# Meeting a Strand: A Nanobody on a Cofactor Biosynthesis Protein

Let's begin with an isoleucine. It sits in a strand of our target, the iron-molybdenum cofactor biosynthesis protein from a candidate division WOR-3 bacterium, and much of the binding site gathers around it. Every structure and every effect on binding here is computed by a model that predicts complexes and judges their interfaces; nothing is measured.

The target sequence: MIKKIATASEDGKVLSSHFGRAKGFVIIEVENSEIKSISFVPNSEPCGNHECDEYHGEHHSRGSKHERILKNLEGVDIVIAGGMGGAIYEELKRAGKQVFITDQRDIMEAIKLLLEGKLDNLEELLH

The starting nanobody: QVQLQESGGGVVGPGGSLRLACAFSGRTDDIELSAWFRQTPGEERDFVAAIFEKFGFTSYGDFVEGRFTITRDNAKNTVNLQMNFLKPEDTADYYCAASQGESDIDNMDYWGQGTQVTVSS

Our isoleucine is the target's Ile38. In the starting model, three binder phenylalanines from CDR2, Phe52, Phe55 and Phe57, pack against it, and Ser103 in CDR3 pairs with it backbone to backbone. Next door, the binder's Ser59 hydrogen-bonds to the backbone of target Ile35, and Ile105 pairs with target Lys36 through the backbone. The binder's Asp62 makes a backbone hydrogen bond to target Glu34, although the two side chains carry like charges.

## Asp104Arg

Consider Asp104Arg, which is predicted to improve binding. In CDR3, Asp104 only packs against target Ser37. Arginine keeps that contact and adds a salt bridge with target Glu29. The likely reason is charge: a positive side chain suits an acidic neighbor. Arg104 joins the parent sequence.

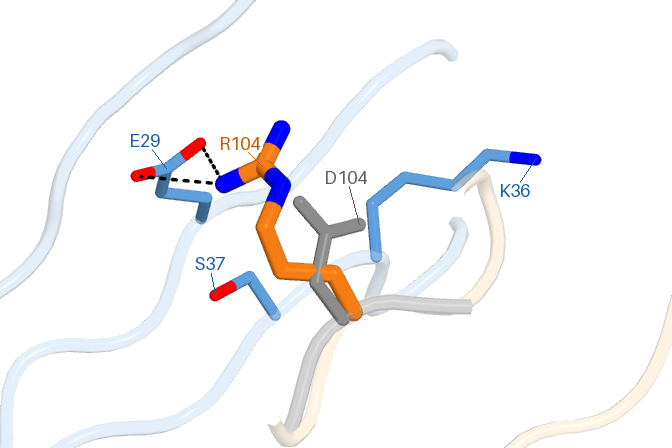
Asp104Arg in close-up, with the old side chain gray, the new one orange, and target residues Glu29, Lys36 and Ser37 blue. Dashes in these pictures mark polar contacts in a single prediction; the text goes by what most predictions agree on, which may be fewer bonds.

## Phe52Met, Phe55Trp and Ser59Arg

With Phe52Met, Phe55Trp and Ser59Arg introduced together, the predicted affinity of the binder for the target falls sharply. In the parent sequence, Phe52 lies along target residues Ile35 to Ile38, Phe55 covers Ile38 to Phe40, and Ser59 bonds to the backbone of Ile35. The model can't place the triple variant with confidence, so there are no new contacts to compare, and this round can't say which mutation does the damage. The parent sequence stands.

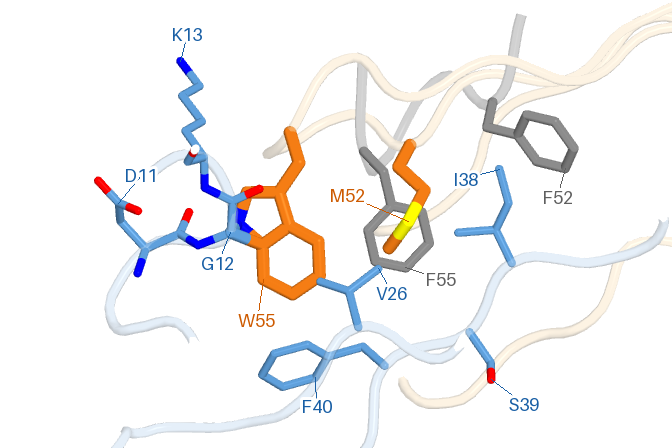
Phe55Trp and Phe52Met in close-up, with target residues Asp11, Gly12, Lys13, Val26, Ile38, Ser39 and Phe40.

## Gly56Ala and Phe57Met

The interface with the target after Gly56Ala and Phe57Met is, by prediction, more stable. Both sit in CDR2. Gly56 makes almost no contact, whereas Ala56 rests against target Lys13. Met57 keeps the contacts Phe57 had, with Ile28, Ile38, Ile107 and Met108, perhaps because methionine is also large and nonpolar. Nearby, Phe55 now reaches target Gly12. The pair shares the credit, and both enter the parent sequence.

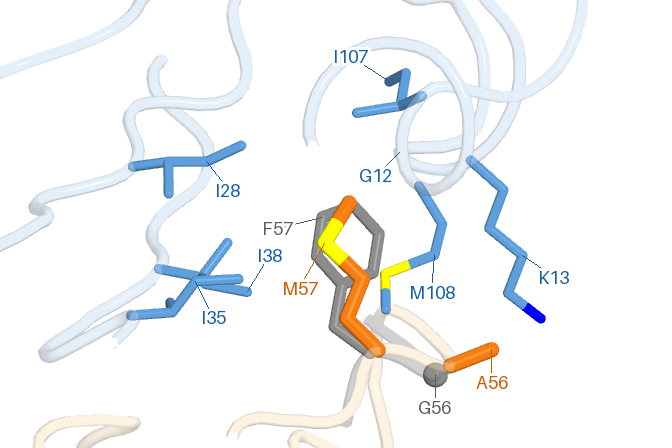
Phe57Met and Gly56Ala in close-up, with target residues Gly12, Lys13, Ile28, Ile35, Ile38, Ile107 and Met108.

## Glu32Asn, Thr58Phe and Ser103Asn

If Glu32Asn, Thr58Phe and Ser103Asn are introduced, the computed verdict for binding is improvement. Position 32, in CDR1, has no steady target contact before or after. Position 58, in CDR2, only grazes Ile35 and Met108 either way. The visible change is at 103: the backbone pairing with target Ile38 stays, and the asparagine side chain adds a hydrogen bond to that residue's backbone. This polar contact may help, but the round doesn't isolate it. All three are carried forward.

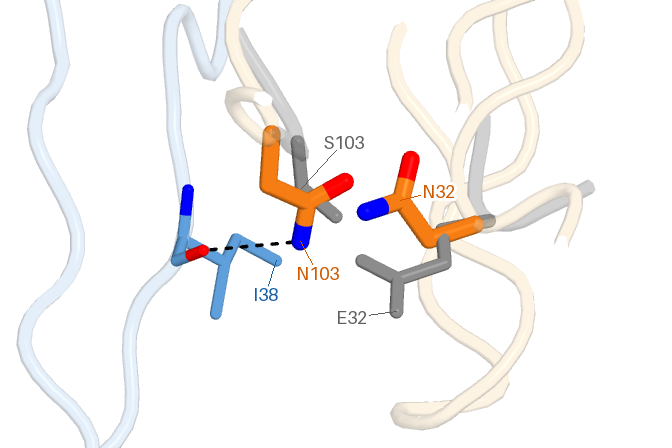
Ser103Asn and Glu32Asn in close-up, with target residue Ile38.

## Asn103Ile

For the Asn103Ile variant, binding to the target is predicted to deteriorate badly. The backbone pairing with Ile38 survives, but the side-chain hydrogen bond goes, as isoleucine's nonpolar side chain can't make one. Phe55 also loses its contact with target Phe40. These losses probably contribute, though they seem modest for so large a drop. Asn103 stays in the parent sequence.

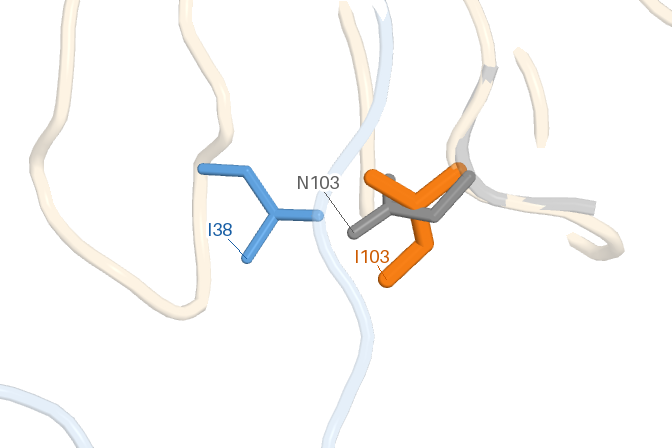
Asn103Ile in close-up, with target residue Ile38.

## Ser59Arg

Provided Ser59Arg is present, the binder's hold on the target is expected to loosen greatly. We have met this mutation in company; here it is alone. Ser59 is small, packs against target Ile35 and hydrogen-bonds to its backbone. With arginine, the model finds no pose it trusts. Size is the plausible culprit: a long side chain may not fit where serine does. Serine remains.

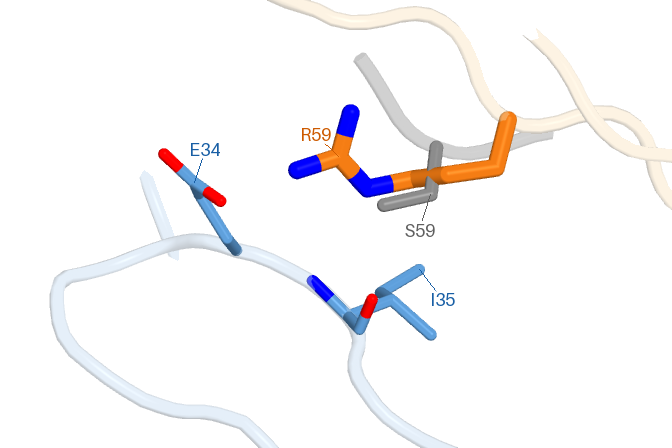
Ser59Arg in close-up, with target residues Glu34 and Ile35.

## Phe52Ile and Phe58Gln

Consider Phe52Ile with Phe58Gln, a pair predicted to worsen binding severely. Phe52 spans four target residues, Ile35, Lys36, Ser37 and Ile38, while Phe58 has only slight contact with Ile35 and Met108. The variant's placement is too uncertain to read. Losing the broad aromatic ring at 52 looks like the likelier cause, but the two changes aren't separated here. Neither is kept.

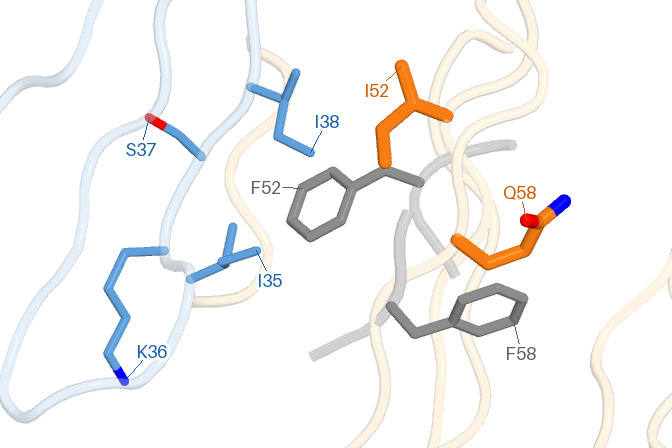
Phe52Ile and Phe58Gln in close-up, with target residues Ile35, Lys36, Ser37 and Ile38.

## Phe52Val

With Phe52Val introduced, the predicted affinity of the binder for the target drops steeply. This time position 52 changes alone, and the confident pose is lost again. Valine is nonpolar too, so greasiness by itself doesn't seem to be enough; it is smaller and has no ring to lay across Ile35 to Ile38. The parent sequence keeps Phe52.

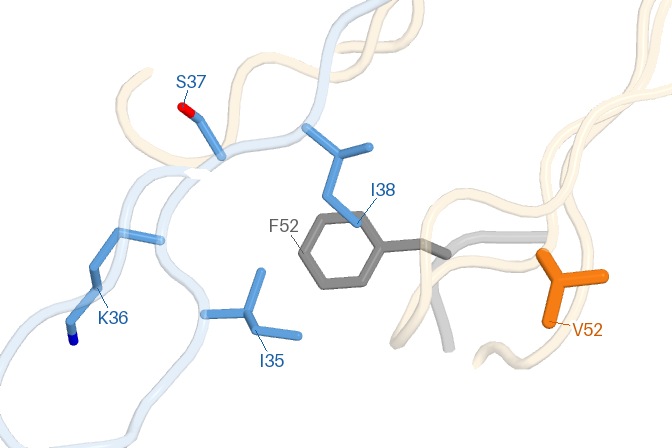
Phe52Val in close-up, with target residues Ile35, Lys36, Ser37 and Ile38.

## Arg104Asp

The interface with the target after Arg104Asp is, by prediction, less stable. This restores the starting residue in the improved background. In the parent sequence Arg104 has its salt bridge with Glu29, plus a hydrogen bond to and packing against Ser37. Aspartate keeps only the packing, and its negative charge can't pair with glutamate's. Ala56 also leaves Lys13, and Asn103 loses its side-chain bond to Ile38. Arg104 stays.

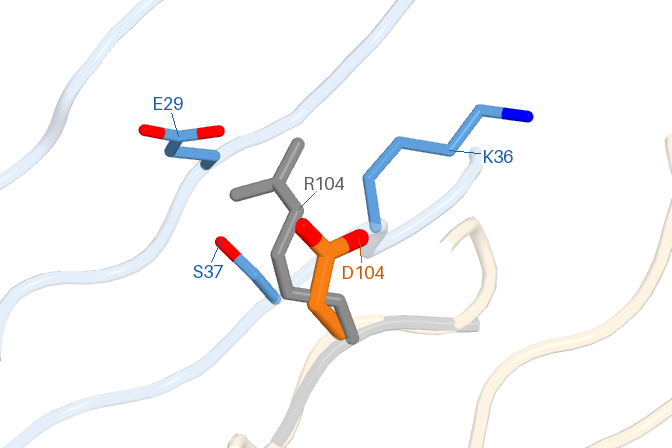
Arg104Asp in close-up, with target residues Glu29, Lys36 and Ser37.

## Ile105Thr

If Ile105Thr is introduced, the computed verdict for binding is essentially no change. The backbone pairing with target Lys36 persists. Threonine gives up isoleucine's packing there but forms a side-chain hydrogen bond to the Lys36 backbone, a trade that may roughly balance. Elsewhere, binder Phe47 gains contact with Glu34 while Ala56 loses Lys13. The parent sequence keeps Ile105.

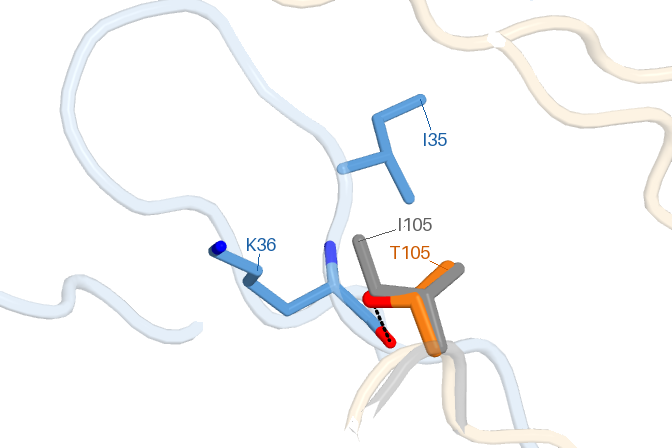
Ile105Thr in close-up, with target residues Ile35 and Lys36.

## Phe52Asn, Lys54Thr and Met57Leu

For the variant with Phe52Asn, Lys54Thr and Met57Leu, binding to the target is predicted to deteriorate drastically. Phe52 has its usual four partners; Lys54 only brushes target Lys13; Met57 packs among Ile28, Ile38, Ile107, Met108 and Ile111. No reliable pose emerges. Small, polar asparagine is a poor stand-in for phenylalanine, which may be reason enough, but the effects of Lys54Thr and Met57Leu remain unknown. All three are dropped.

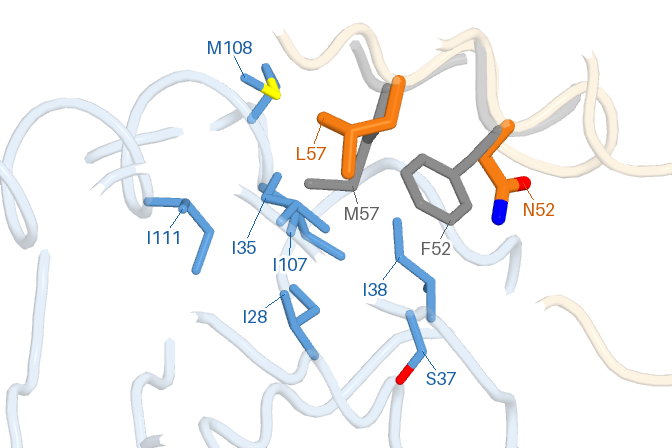
Met57Leu and Phe52Asn in close-up, the variant laid onto the earlier design's pose, with target residues Ile28, Ile35, Ser37, Ile38, Ile107, Met108 and Ile111.

## Ala56Gly, Asn103Val and Arg104Asn

Provided Ala56Gly, Asn103Val and Arg104Asn are present, the binder's hold on the target is predicted to loosen. Gly56 barely meets Lys13, Val103 keeps only the backbone pairing with Ile38, and Asn104 packs on Ser37 without the salt bridge to Glu29. Uncharged asparagine can't replace that bridge, a likely part of the loss, though the three effects are mixed. The parent sequence is unchanged.

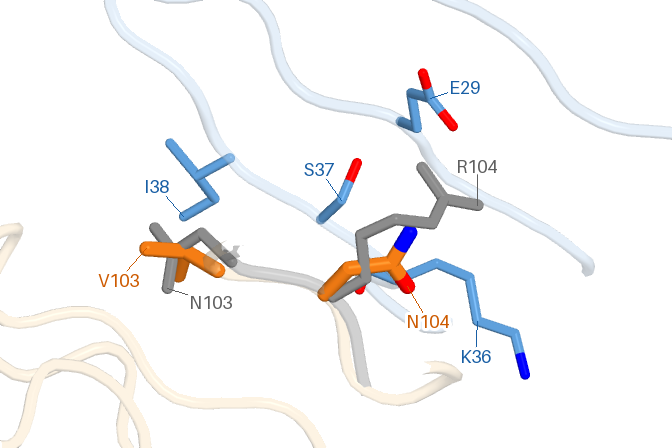
Asn103Val and Arg104Asn in close-up, with target residues Glu29, Lys36, Ser37 and Ile38.

## Gly101Pro, Asn103Val and Arg104Ser

Consider Gly101Pro, Asn103Val and Arg104Ser, a trio predicted to worsen binding. Position 101 has no steady target contact either way. Val103 packs on Ile38 but lacks asparagine's side-chain bond, and Ser104 merely skims Lys36 and Ser37. Short, neutral serine can't restore the salt bridge with Glu29, which probably matters, though no single mutation can be blamed. None is adopted.

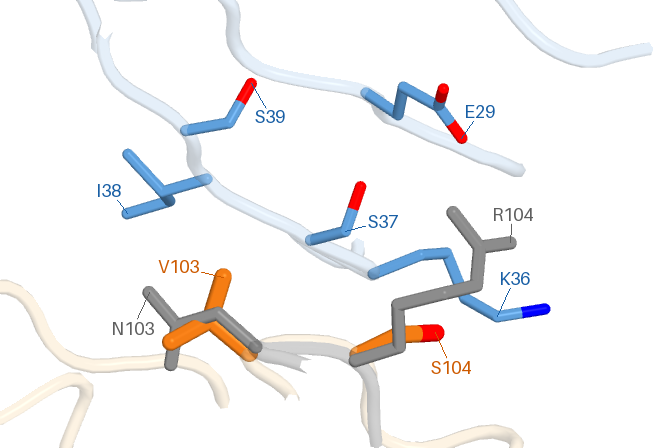
Asn103Val and Arg104Ser in close-up, with target residues Glu29, Lys36, Ser37, Ile38 and Ser39.

## Phe52Leu

With Phe52Leu introduced, the predicted affinity of the binder for the target plunges. Leucine is nonpolar and fairly bulky, yet the model again loses confidence in the pose. What it lacks is the aromatic ring, so the ring itself seems to matter against Ile35 to Ile38. Phe52 is retained.

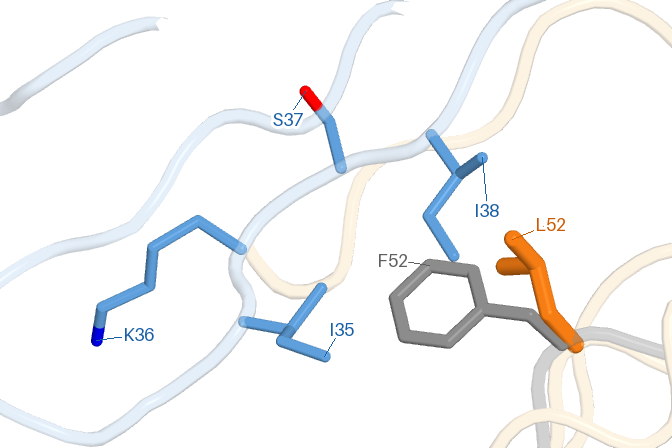
Phe52Leu in close-up, the variant laid onto the earlier design's pose, with target residues Ile35, Lys36, Ser37 and Ile38.

## Phe52Val and Arg104Asn

The interface with the target after Phe52Val and Arg104Asn is, by prediction, far less stable. No trustworthy pose appears. Valine at 52 already had this effect alone, so its lost ring may suffice; what Asn104 adds can't be told. The parent sequence holds.

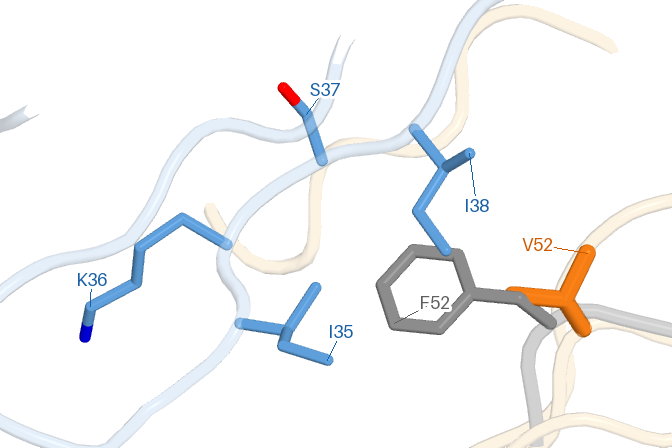
Phe52Val in close-up, the variant laid onto the earlier design's pose, with target residues Ile35, Lys36, Ser37 and Ile38.

## The Final Design

The best design overall is the parent sequence we have held since Glu32Asn, Thr58Phe and Ser103Asn. It is predicted to bind far better than the start, with moderate confidence in its modelled interface.

The final nanobody: QVQLQESGGGVVGPGGSLRLACAFSGRTDDINLSAWFRQTPGEERDFVAAIFEKFAMFSYGDFVEGRFTITRDNAKNTVNLQMNFLKPEDTADYYCAASQGENRIDNMDYWGQGTQVTVSS

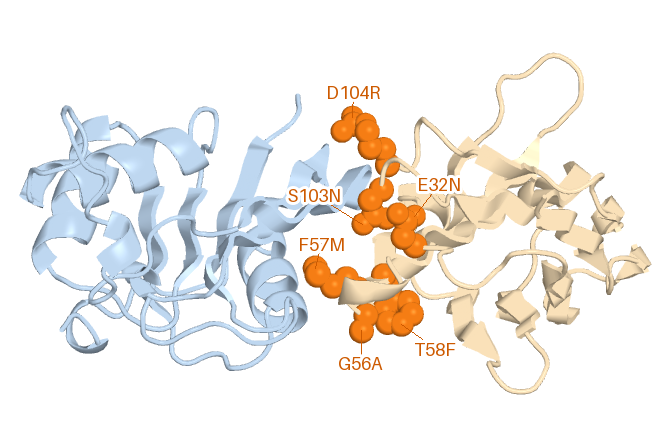
The whole final complex, with the target pale blue, the binder pale orange, and side chains that differ from the start as orange spheres.

## What This Target Wants from a Binder

The predictions favor an aromatic anchor at 52, lying over target Ile35 to Ile38. Valine and leucine each fail there alone, and every other replacement fails in company. At 59 they favor small, polar serine near Ile35 and argue against arginine.

At 104, a positive charge facing Glu29 is favored: arginine helps, and aspartate hurts when it returns. Asparagine and serine appear only in losing combinations. At 103, asparagine looks better than isoleucine, and its side-chain bond to Ile38 is a plausible reason; valine is never tested alone. Position 105 seems tolerant, accepting isoleucine or threonine while its backbone pairs with Lys36.

Large, nonpolar Met57 suits the patch around Ile38, Ile107 and Met108, and Ala56 may help beside Lys13, but their benefits aren't separated. Phe55 packs well in the model, though its replacement is never tested alone. So keep the ring, the small serine and the positive charge, and be wary of swapping any of them for something merely similar.